Designing a minibinder against a Sporosarcina DUF2642 protein

An exposed beta strand poses a double chemical problem: its backbone needs hydrogen-bond partners in the right geometry, while the greasy and charged side chains around it need matching surfaces. That was the site on this target, a DUF2642 domain-containing protein from Sporosarcina, and the binder was a mostly helical miniprotein of 69 residues. All structures and binding effects here were predicted, and none was measured.

Target sequence: MINVKGGNKMSGKQTEVGLVSIVDSYLYQRLHGFRGKWVVINTTKNPLQGLLHSVSPDHVVIEVSDTPFYVRIQEIVWITEA

Starting binder: SERRRLRREKARLLLEARRRGDWSEVAEFLRRNPEMAPELPINIRYINEIPPEVMRLIVEYIRRKLAQQ

This is the structural model for those sequences.
Amino acid sequence: MINVKGGNKMSGKQTEVGLVSIVDSYLYQRLHGFRGKWVVINTTKNPLQGLLHSVSPDHVVIEVSDTPFYVRIQEIVWITEA
Amino acid sequence: SERRRLRREKARLLLEARRRGDWSEVAEFLRRNPEMAPELPINIRYINEIPPEVMRLIVEYIRRKLAQQ
Repeated sequence: MINVKGGNKMSGKQTEVGLVSIVDSYLYQRLHGFRGKWVVINTTKNPLQGLLHSVSPDHVVIEVSDTPFYVRIQEIVWITEA
Repeated sequence: SERRRLRREKARLLLEARRRGDWSEVAEFLRRNPEMAPELPINIRYINEIPPEVMRLIVEYIRRKLAQQ
């Protein structure tokens, strides 16, 4: 009793990459509206609160007590102005 | 102003929800203030960290605004 190997691995990988790109692009675009503002960024490890200094496609820089922290966009859970 | 007050309240409720694991006040806040949903971008990769009701409120608002384009 042997199951036929099903599924298109290429299709599954394409779908996952496409969904990640859409999510990253949307979040990246929204992050520009927060540049220069005091924010709370919840990351996968801990929240950070400070001045959103810059926004790049792969990361942001948040200044917490004048110390820059580089946060990858994939590690941002949510952001809000504070 | 009223908008600034709402932003501060939202940030406070979000930090409390993260700390306590109880999002009911965030959901109530967003139901009463749906326009504040767009001021909270959320990374869908972590949808399990955010209650489905809160995510639904945010996603539905964004979908409606995009459909109006």

In the starting model, binder Pro41 and Asn43 paired backbone to backbone with target Ile79 and Val77. The binder's first helix lay over target Trp78 and Thr80, and the loop after its short strand reached target Val23 and Asp24. Each mutant was made from the template, meaning the best binder so far, and compared with it.

The first mutant changed isoleucine 42 to leucine in the binder's strand and scored below the template. Ile42 had only grazed target Val77 and Trp78, yet the mutant could not be placed reliably on the target. Beta-branched residues favor extended backbones, so isoleucine may have helped by shaping the strand. It stayed.

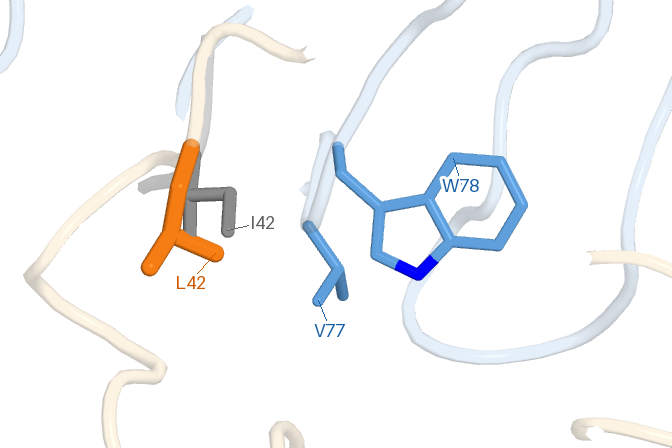
Isoleucine 42 to leucine beside target Val77 and Trp78, with the old side chain gray, the new one orange and target residues blue. In every panel, a dashed line is a polar contact in that particular model; only those that persist from model to model count as bonds in the text.

Changing leucine 40 to phenylalanine, in the same strand, gave a mutant predicted to bind more tightly. Leu40 had rested against target Trp78, whereas Phe40 lay against Thr80. The broad ring perhaps covered this face of the target strand better, although an exchange of partners alone did not explain the gain. This mutant became the template.

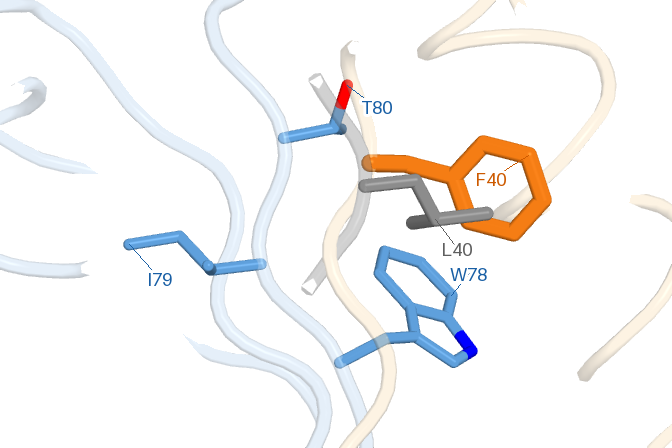
Leucine 40 to phenylalanine, with target Trp78, Ile79 and Thr80.

With isoleucine 44 to proline, in the loop after the strand, the design scored above the template. Isoleucine had touched target Val23, and proline kept that contact while adding Tyr26. Proline rings often sit well against aromatic side chains, and the restricted backbone may also have steadied the loop. Pro44 was carried forward alongside Phe40.

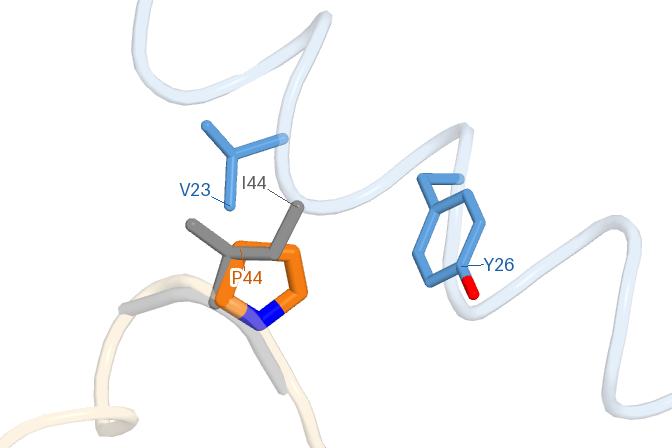
Isoleucine 44 to proline, with target Val23 and Tyr26.

In the first helix, lysine 10 to tyrosine scored far below the template. Lys10 had lain along target Thr80 and hydrogen bonded to it, while the mutant had no dependable bound arrangement. A rigid ring probably could not reproduce the fit of a slender, flexible chain with a polar tip.

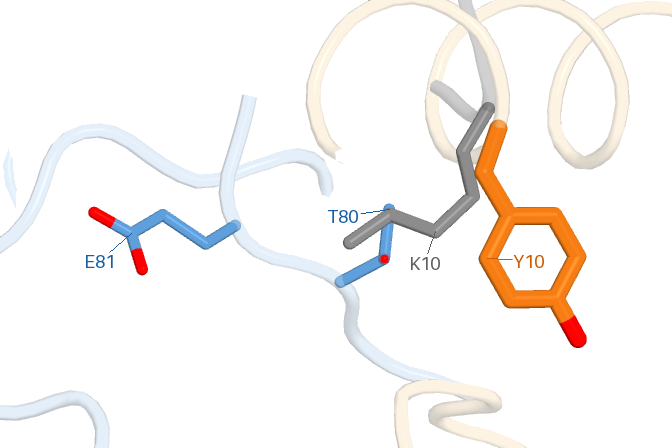
Lysine 10 to tyrosine, overlaid on the template's pose, with target Thr80 and Glu81.

A mutant combining leucine 14 to isoleucine in the first helix with proline 38 to leucine in the third was predicted to bind far more weakly. Leu14 had pressed against target Trp78 and Thr80, and the backbone of Pro38 had hydrogen bonded to target Arg30. The new complex was too uncertain to interpret, and this pair alone could not show which replacement did the harm.

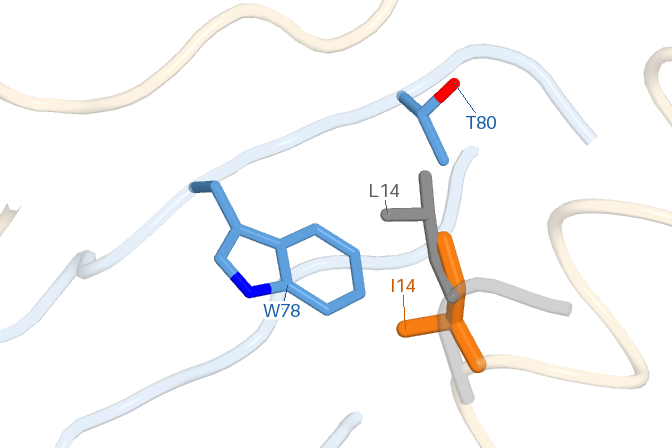
Leucine 14 to isoleucine, with target Trp78 and Thr80.

Arginine 7 to glutamine, early in the first helix, scored far below the template. Arg7 had formed a salt bridge with target Glu81 and touched Ala82. Neutral Gln7 still met Glu81 but lost both of those interactions. Elsewhere, binder Lys10 stopped leaning on target Thr80, and the backbone of binder Glu39 lost its hydrogen bond to that residue. The charge pair seemed to anchor this whole end of the interface.

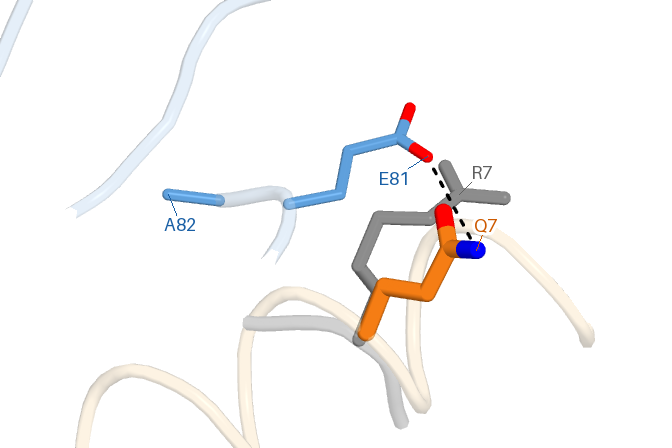
Arginine 7 to glutamine, with target Glu81 and Ala82.

After the replacement of isoleucine 58 to alanine, in the fourth helix, the binder was predicted to bind much more weakly. Neither residue made lasting contact with the target, so the interface offered no explanation. The smaller side chain may have left a cavity in the binder's own core.

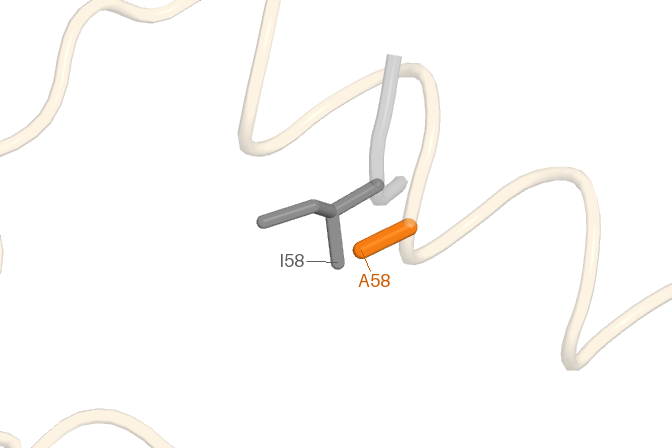
Isoleucine 58 to alanine, with no target residue near enough to be drawn.

Leucine 15 to methionine in the first helix, together with asparagine 43 to leucine in the loop, scored far below the template. Leu15 had covered target Val40 and Pro47. Asn43 had nestled against target Leu27 and Val77, paired with the Val77 backbone and hydrogen bonded to the backbone of Ile76. No trustworthy placement emerged for the mutant. A leucine side chain cannot form hydrogen bonds, which was a plausible cost, but the more flexible methionine could also have contributed.

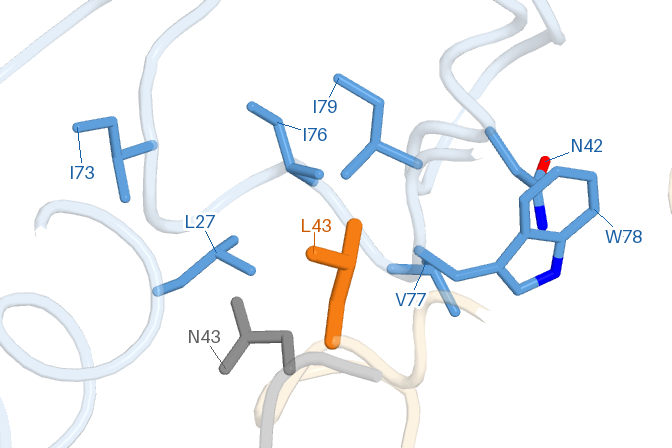
Asparagine 43 to leucine, overlaid on the template's pose, with target residues including Leu27, Ile76 and Val77.

Tried alone, leucine 14 to isoleucine gave a mutant predicted to bind far more weakly. The fit against target Trp78 and Thr80 gave way to an uncertain complex. Isoleucine is just as greasy as leucine but branches nearer the backbone, so shape or helix preference probably mattered. This replacement was enough to account for the earlier loss with Leu38, whose own effect remained unknown.

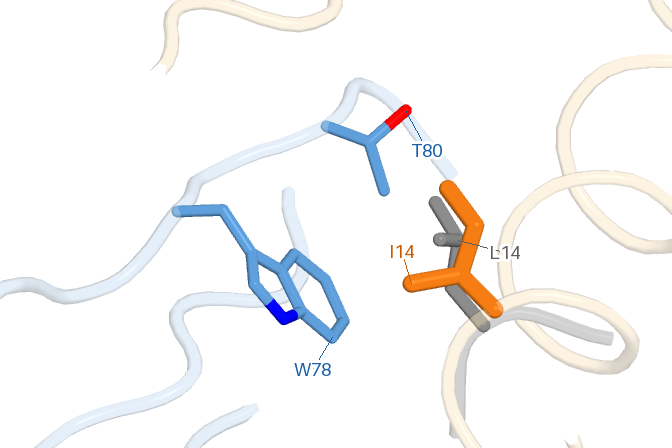
Leucine 14 to isoleucine, beside target Trp78 and Thr80.

The next mutant paired arginine 7 to lysine with phenylalanine 40 to glutamine, and it scored far below the template. Arg7 had bridged to target Glu81 and Phe40 had covered target Thr80, but the new contacts could not be read with confidence. Lysine kept the positive charge with less reach, while glutamine put a polar amide where a ring had been. Either could have been responsible.

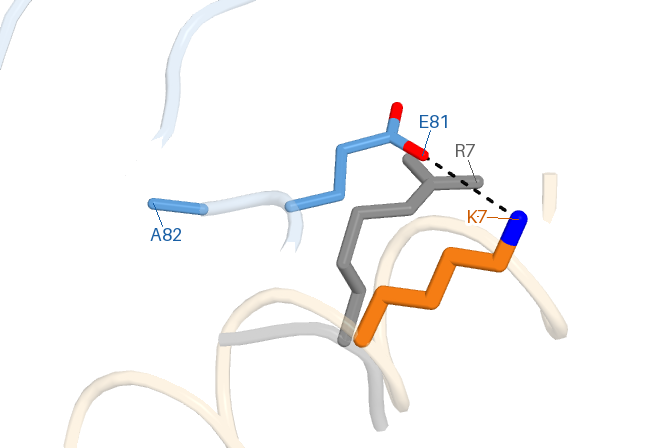
Arginine 7 to lysine, with target Glu81 and Ala82.

With leucine 14 to proline and tyrosine 46 to proline, the binder was predicted to bind much more weakly. In the loop, Tyr46 had fitted among target Thr44, Gln74, Ile76 and Val77 and hydrogen bonded to the Gln74 backbone. The mutant found no convincing position. Proline could have disrupted the first helix over target Trp78, removed the tyrosine's broad contact, or both.

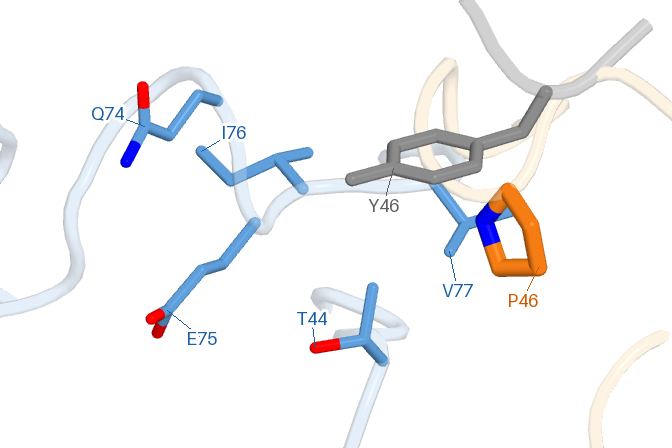
Tyrosine 46 to proline, overlaid on the template's pose, with target residues including Thr44, Gln74 and Val77.

Glutamate 39 to glutamine, at the end of the third helix, came with tyrosine 46 to aspartate, and the pair scored far below the template. The binding mode was left unresolved. Glu39 had bonded to target Thr80 through its backbone, which glutamine could in principle do too, whereas aspartate put a short, charged group where a ring had met target Ile76 and Val77. That made Asp46 the likelier cause, though it was not isolated.

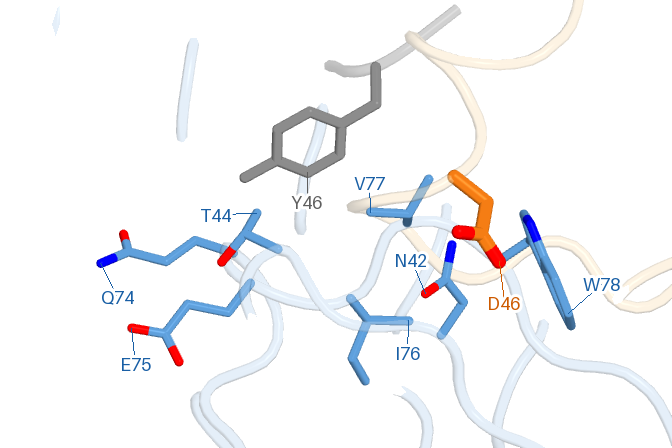
Tyrosine 46 to aspartate, overlaid on the template's pose, with target residues including Thr44, Gln74, Ile76 and Val77.

A mutant carrying proline 38 to glutamate and phenylalanine 40 to glutamate was predicted to bind far more weakly. The old residues had met target Arg30 and Thr80, respectively, and the new ones could not be reliably located. Flanking binder Glu39 with more acid may have repelled target Glu81, and burying a charge in the ring's place would probably have been costly too.

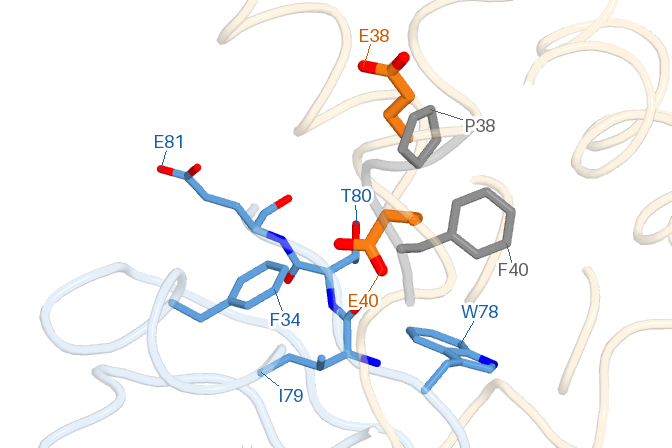
Proline 38 to glutamate and phenylalanine 40 to glutamate, overlaid on the template's pose, with target residues including Phe34, Trp78, Thr80 and Glu81.

In the loop, proline 44 to tryptophan plus glutamate 49 to tryptophan scored far below the template. Pro44 had sat against target Val23 and Tyr26, while Glu49 had only brushed target Val77. The mutant gave no clear docking arrangement. The bulky indoles may have crowded the site, or the loop may have loosened without its proline.

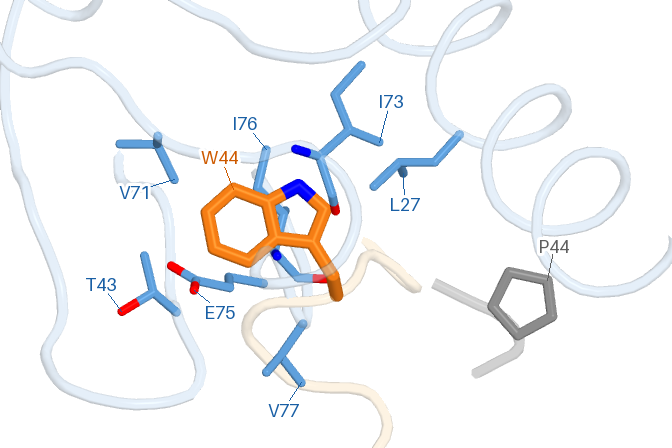
Proline 44 to tryptophan, overlaid on the template's pose, with target residues including Leu27, Ile73 and Ile76.

On its own, phenylalanine 40 to glutamine produced a binder predicted to bind much more weakly. The ring on target Thr80 was gone, and the complex became uncertain. Leucine had been workable here and phenylalanine better, so the position appeared to need a hydrophobic side chain. Gln40 was also sufficient to explain the earlier loss with Lys7, leaving that lysine unjudged.

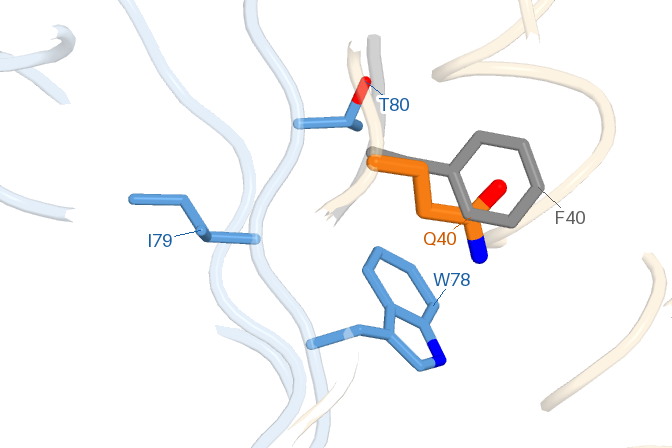
Phenylalanine 40 to glutamine, with target Trp78, Ile79 and Thr80.

Back in the first helix, leucine 14 to tyrosine scored far below the template. No dependable contacts replaced those of leucine with target Trp78 and Thr80. Taken with the isoleucine result, this suggested a closely shaped space that accepted neither different branching nor a larger ring.

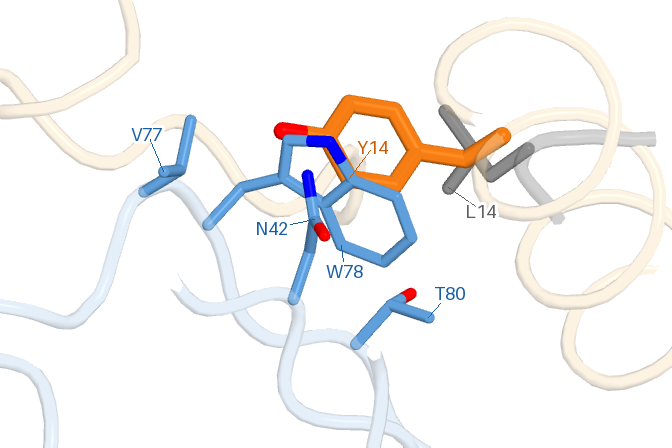
Leucine 14 to tyrosine, overlaid on the template's pose, with target Asn42, Val77, Trp78 and Thr80.

A mutant combining proline 41 to isoleucine in the strand with asparagine 48 to serine in the loop was predicted to bind more tightly, and both replacements were kept. Like the proline, Ile41 lay against target Arg30, Phe34 and Ile79 and paired with the Ile79 backbone. Neither Asn48 nor Ser48 touched the target consistently. Nearby, binder Phe40 gained contact with target Trp78, and binder Glu39 gained a backbone pairing with target Glu81, although their negative charges came close. Binder Pro38 lost its hydrogen bond to target Arg30. Isoleucine suits a strand better than proline and may have let the pairing extend, but its effect was not separated from that of Ser48.

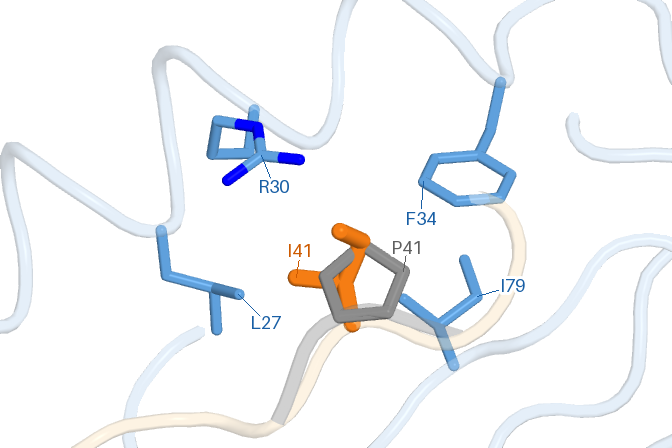
Proline 41 to isoleucine, with target Leu27, Arg30, Phe34 and Ile79.

That mutant was the best design overall. It carried leucine 40 to phenylalanine, proline 41 to isoleucine, isoleucine 44 to proline and asparagine 48 to serine. Its interface was modelled with confidence, and it was predicted to bind far more tightly than the starting binder.

Final binder: SERRRLRREKARLLLEARRRGDWSEVAEFLRRNPEMAPEFIINPRYISEIPPEVMRLIVEYIRRKLAQQ

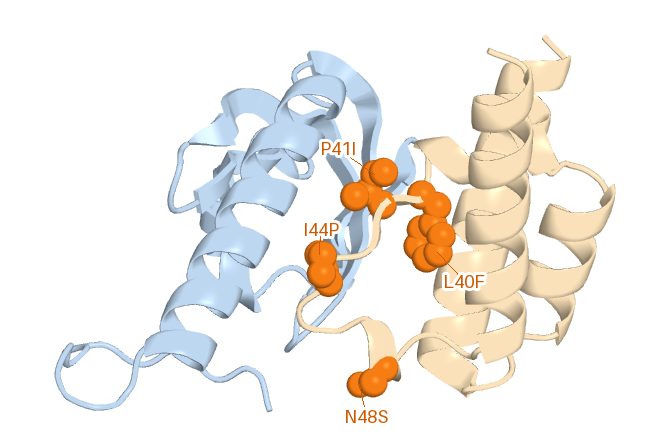
The final complex, with the target pale blue, the binder pale orange and side chains that differ from the start as orange spheres.

The predictions favored a binder whose backbone paired with target Val77, Ile79 and Glu81, supported by a hydrophobic strand: aromatic Phe40, beta-branched Ile42 and, in company with Ser48, Ile41. In the binder's loop they favored compact Pro44 against target Val23 and Tyr26. The best design also retained polar Asn43, aromatic Tyr46 and a salt bridge from Arg45 to target Asp24, though none of these was tested alone. On the first helix, the preferred residues were positive Arg7 opposite target Glu81, flexible Lys10 at target Thr80 and specifically leucine at position 14 over target Trp78. The predictions argued against a polar side chain at binder position 40, tyrosine at 10 or 14, loss of the charge at 7, and trimming Ile58, even though it lay away from the target.